The target was MerR, a mercury resistance operon repressor from Thermoprotei. Its binding site spanned several helices and the adjoining loops.

Target sequence: MEPLLTELERLFSALSDRTRLSITLLLLEKGELTVDEISKDLKKSQSLISHHLSCLRNCGIVKVRKDGKYSLYSIASDNVAELIKVAMRIIKDYSESILGCEVLNEEKHVVKS

Starting design, a three-helix minibinder of 81 residues: NPLFSPAETKRLRSQTFEILKVVMRRANRRQQQQQGGQESEEEAQERLEALEDRAYQQLGKMSDEELLAMYDAVLAAVNAQ

Predicted structure:
Amino acid sequence: MEPLLTELERLFSALSDRTRLSITLLLLEKGELTVDEISKDLKKSQSLISHHLSCLRNCGIVKVRKDGKYSLYSIASDNVAELIKVAMRIIKDYSESILGCEVLNEEKHVVKS
Amino acid sequence: NPLFSPAETKRLRSQTFEILKVVMRRANRRQQQQQGGQESEEEAQERLEALEDRAYQQLGKMSDEELLAMYDAVLAAVNAQ
């Protein structure tokens, strides 16, 4: 029980960063990309993109394969892709209510039930 | 000279950066709230993201000792807020 909660918290925390979420959505759309391609698309330094990719990889959201001297990143599994797609459907069904969510304000608020 | 292996230094830098982002995001949100929304949300987000990129680059220049000191400082700042 305790390890499961820790693992879920880490997974969702990894996705709750705007740059990491942008990388994830870009990979869902485009399939496989190098650090350089992601860096150019998002207009962020390669070192910062590499940091975020490392975070995403360590949380099971992306995977990497080598193609010569290049590393190609992609969504880790169909299950991860489906998680993101479900989240997008939730947003679509619940539009302005999600934008009013205060779960991430500065004062440790709990999401209102 | 270094206190850690290269992998350990990379992990500490990453952990320090993730905590530092919490501090930076809290400060950015307070600034937006004080301005009553006159700065566009897009402008505020661009400013924050530029600061984050620069902050990560600065962490990359630190020694292991400086990283440890920074880790302690950012953790204290998050807990004080």
């Amino acid at each position: 029980m305790e390890p499961l909660l820790t693992e879920l918290e880490r997974l969702f925390s990894a996705l709750s960063d705007r740059t990491r979420l942008s990388i994830t959505l870009l990979l869902l759309e485009k399939g496989e990309l190098t650090v350089d391609e992601i860096s150019k698309d998002l207009k962020k330094s390669q070192s910062l993109i590499s940091h975020h990719l490392s975070c995403l990889r360590n949380c099971g959201i992306v995977k990497v394969r080598k193609d010569g001297k290049y590393s190609l990143y992609s969504i880790a599994s169909d299950n991860v892709a489906e998680l993101i797609k479900v989240a997008m459907r939730i947003i679509k069904d619940y539009s302005e209510s999600i934008l009013g969510c205060e779960v991430l304000n500065e004062e440790k608020h709990v999401v209102k039930s | 000279n270094p206190l850690f292996s290269p992998a350990e230094t990379k992990r500490l830098r990453s952990q320090t950066f993730e905590i530092l982002k919490v501090v930076m995001r809290r400060a950015n949100r307070r600034q937006q709230q004080q301005q009553g929304g006159q700065e566009s949300e897009e402008e505020a987000q661009e400013r924050l993201e530029a600061l984050e990129d620069r902050a990560y680059q600065q962490l990359g220049k630190m020694s292991d000792e400086e990283l440890l000191a920074m880790y302690d400082a950012v953790l204290a700042a998050v807990n004080a807020q």

The site comprised target L48 and H51 with nearby K44, S45, S47, H52 and C55, a charged stretch from D17 to R20, and a C-terminal region that included E106, E107 and S113. All structures and effects on binding were computed, and none was tested experimentally. Each trial was compared with the reference, the best design up to that point, beginning with the starting design. All mutations were in the binder.

## Trial 1

E18K, R26M and D53G were introduced together. Binder E18 had formed a salt bridge with target R20 and a hydrogen bond with target H51. R26 had grazed target E106, and D53 had hydrogen-bonded to target S45 while resting against L48. The modelled interface deteriorated sharply, and no reliable binding pose was predicted. Lysine may have repelled target R20, and glycine may have cost both hydrogen bonding and helix stability.

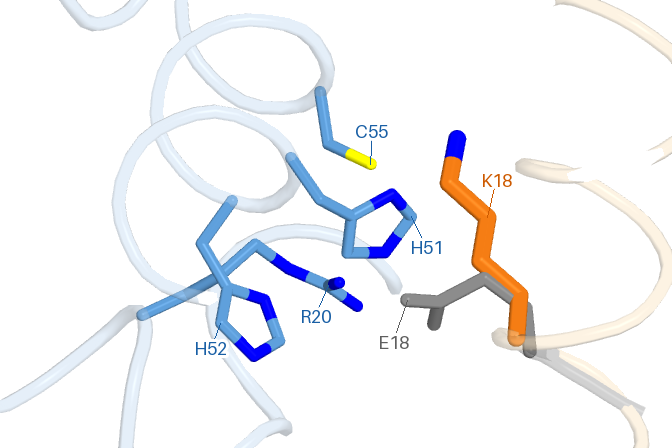
E18K overlaid on the reference pose, with the old side chain in gray, the new one in orange, and target R20, H51, H52 and C55 in blue. Each close-up shows one of several predicted models, with close polar atoms joined by dashes; the text counts only contacts that most of the models share.

## Trial 2

Of the residues changed by E49D, G60L and E66Q, only E49 had made steady contact, through salt bridges with target R18 and K44. The modelled interface improved greatly, and this variant became the reference. D49 only grazed target K44, L60 brushed target S47, and Q66 made no steady contact. However, the binder shifted, and its unchanged E52 gained a hydrogen bond to target T19 and a salt bridge with target K44, despite approaching the like-charged target D17. This repositioning, or a firmer helix once glycine was replaced, may explain the gain.

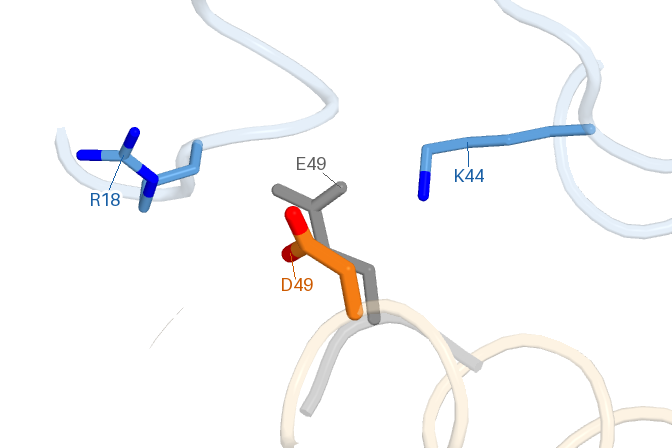
E49D with target R18 and K44.

## Trial 3

This trial combined K21S, Q45E and V78A. Binder K21 had paired with target D17, Q45 had lain against target R18, and V78 had lacked a steady partner. The modelled interface deteriorated. Binder E45 and D49 gained salt bridges with target R18 and K44, respectively, but the pose shifted, separating E52 from target T19 and K44 and bringing R25 near the positive target R18. These costs probably outweighed the new charge pairs.

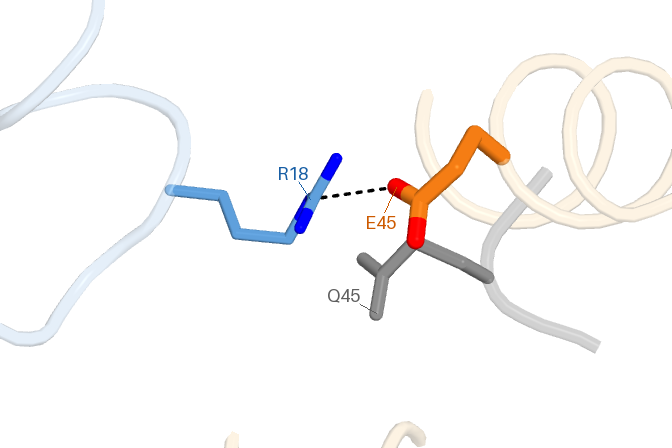
Q45E with target R18.

## Trial 4

F17L, Q45Y and Y56H were tested next. Binder F17 and Y56 had both packed against target L48 and H51, with Y56 also reaching target S47, while Q45 had contacted target R18. A large deterioration of the modelled interface followed, leaving no dependable pose. The smaller leucine and histidine may have covered this patch less well than the original aromatic rings.

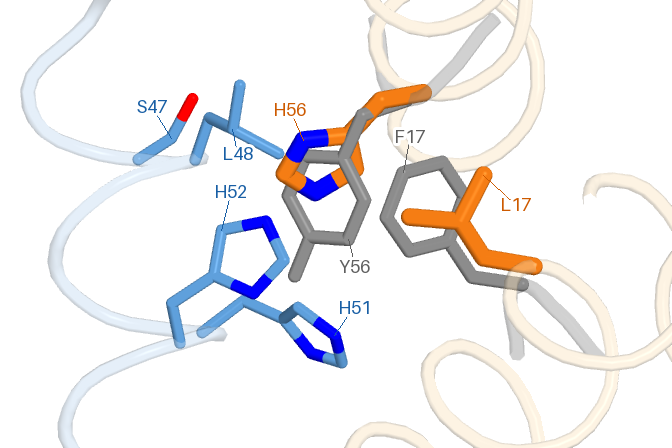
Y56H and F17L overlaid on the reference pose, with target S47, L48, H51 and H52.

## Trial 5

The mutations were E18K, K21H, Q45F and Y56E. Binder E18 and K21 had formed salt bridges with target R20 and D17, respectively. Q45 had touched target R18, and Y56 had covered target S47, L48 and H51. The modelled interface deteriorated severely, and the binder could not be placed with confidence. Charge reversal beside target R20 and a carboxylate against the nonpolar target L48 were both plausible causes.

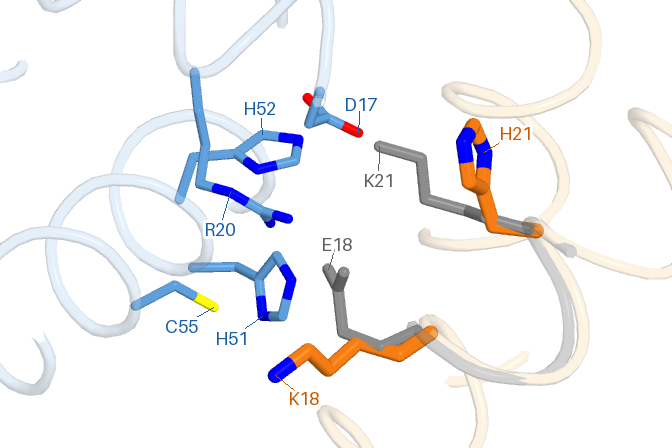
E18K and K21H overlaid on the reference pose, with target D17, R20 and H51.

## Trial 6

K21T, R29H, D53M and L60N were combined. Binder K21 and R29 had paired with target D17 and E107, respectively, D53 had hydrogen-bonded to the side chain and backbone of target S45, and L60 had brushed target S47. The modelled interface deteriorated greatly. T21 and H29 made no steady contact, N60 remained marginal, and M53 lay against target K44 and L48. The pose shifted, and binder E52 lost its hold on target T19, K44 and L48. Methionine packing apparently could not offset the lost polar contacts.

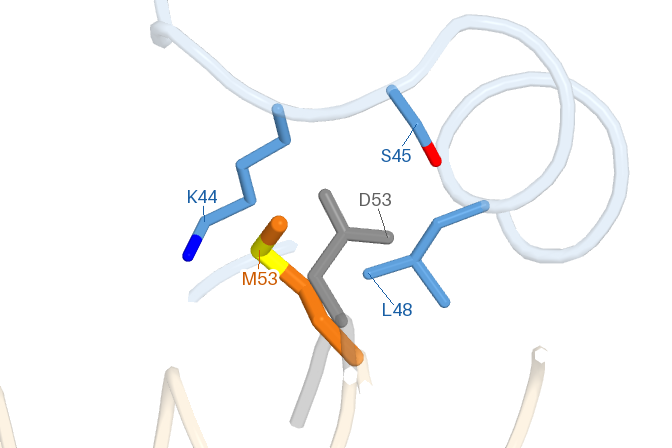
D53M with target K44, S45 and L48.

## Trial 7

This variant carried F17D, R29K, E41H and Y56R. Binder F17 and Y56 had covered target L48 and H51, while R29 and E41 had formed salt bridges with target E107 and K108, respectively. Deterioration of the modelled interface was severe, and no reliable pose emerged. Charged side chains are costly to bury and probably suited the surface around target L48 poorly.

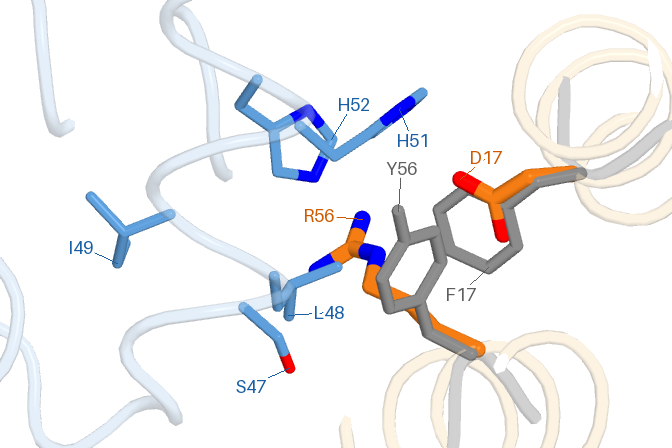
Y56R and F17D overlaid on the reference pose, with target S47, L48, H51 and H52.

## Trial 8

K21M, Q33E, D53E and M70E were introduced. Binder K21 had paired with target D17, Q33 had grazed target H109 and V110, D53 had engaged target S45 and L48, and M70 had made no steady contact. The modelled interface improved, making this variant the reference. E53 preserved the contacts of aspartate, whereas M21, E33 and E70 had no steady partners. Binder R25 took over the salt bridge to target D17 and packed against target E106, and D49 paired with target K44. The longer reach of glutamate may have helped, although its contribution was not isolated.

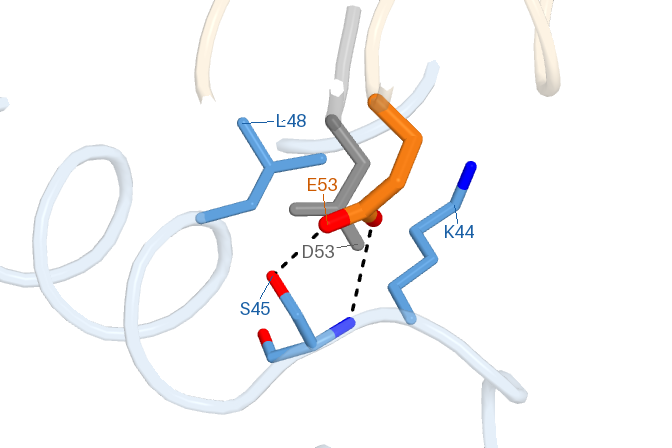
D53E with target K44, S45 and L48.

## Trial 9

This trial tested F17V, I19L, E52H and L60Y. Binder F17 had rested on target L48 and H51, while I19 and L60 had grazed target V111 and S47, respectively. Binder E52 had hydrogen-bonded to target T19 and H52, paired with target K44 and touched target L48. The modelled interface deteriorated sharply, with no trustworthy pose. Loss of the ring at position 17 and the carboxylate at position 52 offered the likeliest explanation.

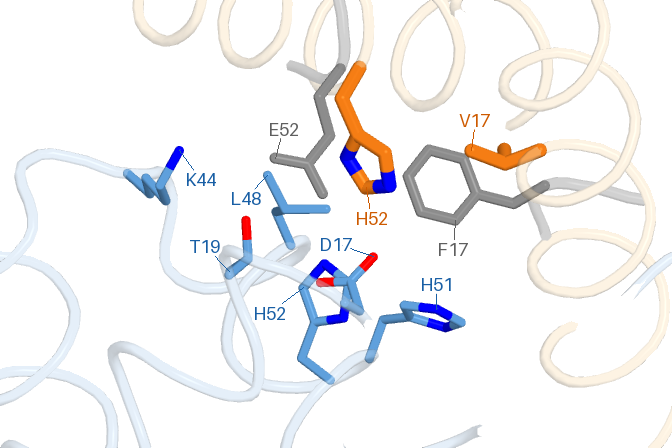
E52H and F17V overlaid on the reference pose, with target T19, K44, L48, H51 and H52.

## Trial 10

R25D, R26E, E52D and V78A were made together. Binder R25 had contacted target D17 and E106, R26 had lain against target E107, E52 had linked target T19, K44 and H52, and V78 had brushed target V110. The modelled interface deteriorated. In the shifted pose, none of the new residues made steady contact, although binder M21 met target H52. Aspartate was probably too short at position 52, and acids at 25 and 26 may have been repelled by the acidic target residues nearby.

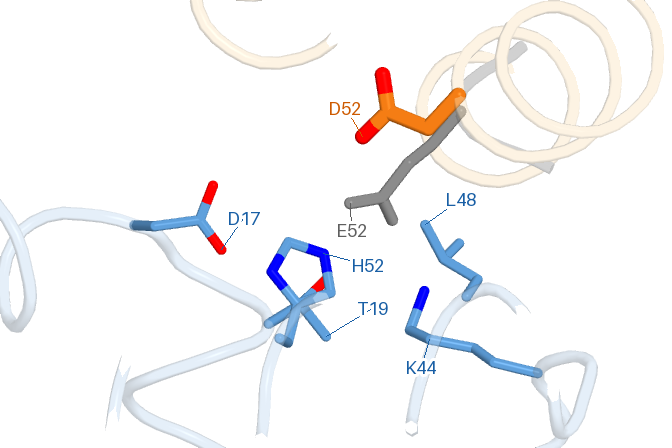
E52D with target D17, T19, K44, L48 and H52.

## Trial 11

The mutations were Q45E, E53D, Q57E and V78A. Binder Q45 had hydrogen-bonded to target R18, E53 to target S45, and Q57 to target S45 and S47, while V78 had grazed target V110. The result was a deterioration of the modelled interface. E45 formed a salt bridge with target R18 and A78 packed against target V110. D53 kept its hydrogen bonds but no longer packed against target S45, E57 only brushed target S47, and R25 lost target D17 and E106. The added charge pair apparently did not repay these losses.

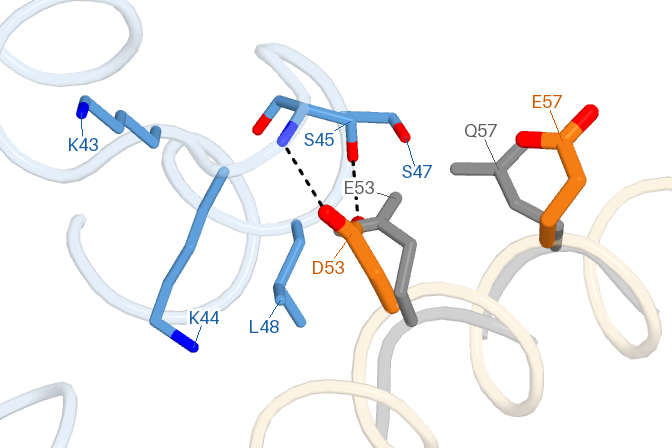
E53D and Q57E with target K44, S45, S47 and L48.

## Trial 12

S14N, E53A, Y56Q and L75I were combined. Binder S14 and E53 had hydrogen-bonded to target H51 and S45, respectively, Y56 had covered target S47, L48 and H51, and L75 had touched target S113. The modelled interface deteriorated greatly, and the binder's placement became uncertain. Alanine lacks a hydrogen-bonding side chain and glutamine lacks a ring, so neighbouring anchors on the second helix were probably lost together.

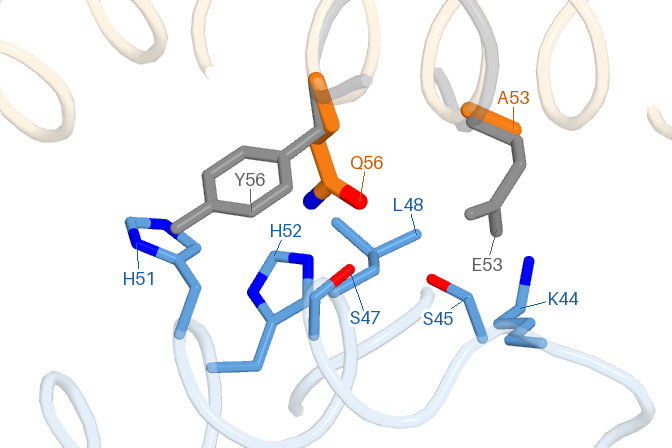
E53A and Y56Q overlaid on the reference pose, with target S45, S47, L48 and H51.

## Trial 13

This variant carried F17S, R26K, L60H and L75H. Binder F17 had packed against target L48 and H51, R26 against target E107, and L75 against target S113, while L60 had grazed target S47. The modelled interface deteriorated steeply, yielding no reliable pose. A small, polar serine probably could not replace the phenylalanine surface, although the other mutations may have contributed.

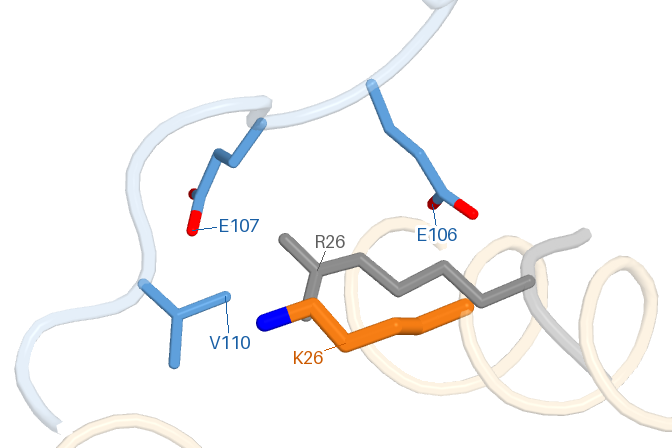
R26K with target E106, E107 and V110.

## Trial 14

F17E, R26E and Y71D each introduced an acidic residue. Binder F17 had contacted target L48 and H51, R26 had met target E107, and Y71 had brushed target S113. A severe deterioration of the modelled interface left the pose unresolved. Negative charge was probably unfavorable both against the nonpolar target L48 and beside target E107.

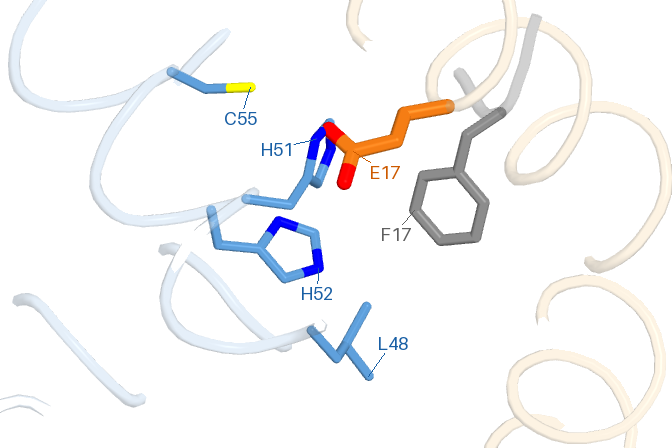
F17E overlaid on the reference pose, with target L48, H51, H52 and C55.

## Trial 15

I19Q, E52L, E53P and Y71H were tested together. Binder E52 had made polar contacts with target T19, K44 and H52, and E53 with target S45. I19 and Y71 had lightly touched target V111 and S113, respectively. The modelled interface deteriorated sharply, and no dependable pose was found. Removing both carboxylates probably dismantled the polar network, and proline may also have distorted the helix.

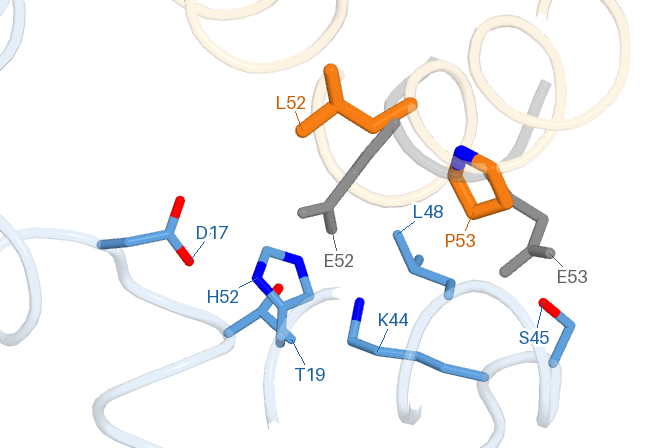
E52L and E53P overlaid on the reference pose, with target T19, K44, S45, L48 and H52.

## Trial 16

The mutations were A50E, E53D, L60E and L68M. Binder E53 had engaged target S45 and L48, L60 had grazed target S47, and A50 and L68 had lacked steady contacts. The modelled interface deteriorated. E50 and M68 found no steady partners, and E60 gained a hydrogen bond to target S47. However, Q57 lost its bonds to target S45 and S47, and R25 left target E106. As in trial 11, D53 hydrogen-bonded to target S45 without packing against it, suggesting that the shorter acid fitted less well.

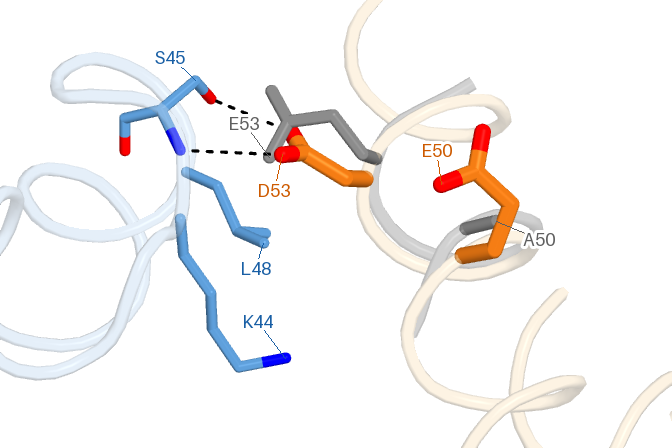
E53D and A50E with target K44, S45 and L48.

## Final design

The best design was that of trial 8, which carried E49D, G60L and E66Q from trial 2 together with K21M, Q33E, D53E and M70E. Its modelled interface was confidently predicted and greatly improved over the start.

Final sequence: NPLFSPAETKRLRSQTFEILMVVMRRANRRQQEQQGGQESEEEAQERLDALEERAYQQLLKMSDEQLLAEYDAVLAAVNAQ

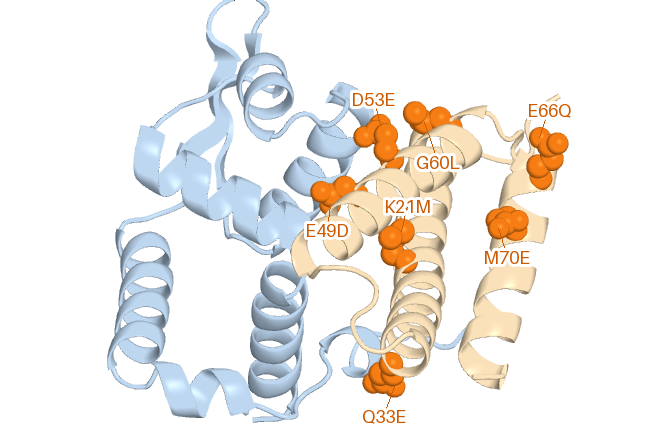
The final complex, with the target in pale blue, the binder in pale orange, and side chains that differ from the start as orange spheres.

## What the predictions favored

The predictions favored aromatic residues at binder positions 17 and 56 over target L48 and H51, surrounded by polar side chains of suitable charge and length. On the binder's first helix, S14 and E18 hydrogen-bonded to target H51, and E18 paired with target R20. Arginines at 25, 26 and 29 faced the acidic target D17, E106 and E107, and K21 was dispensable when R25 took its partner. On the second helix, glutamate was favored at 52 for target T19, K44 and H52, and at 53 for target S45. Further support came from Q45 at target R18, D49 at target K44, and Q57 at target S45 and S47.

The predictions disfavored variants that replaced F17 or Y56, reversed the charge at 18, 25 or 26, or shortened or removed the acids at 52 and 53. Variants with an added salt bridge from position 45 also fared worse, losing contacts elsewhere. Because every trial combined several mutations, these preferences remained inferences from recurring patterns.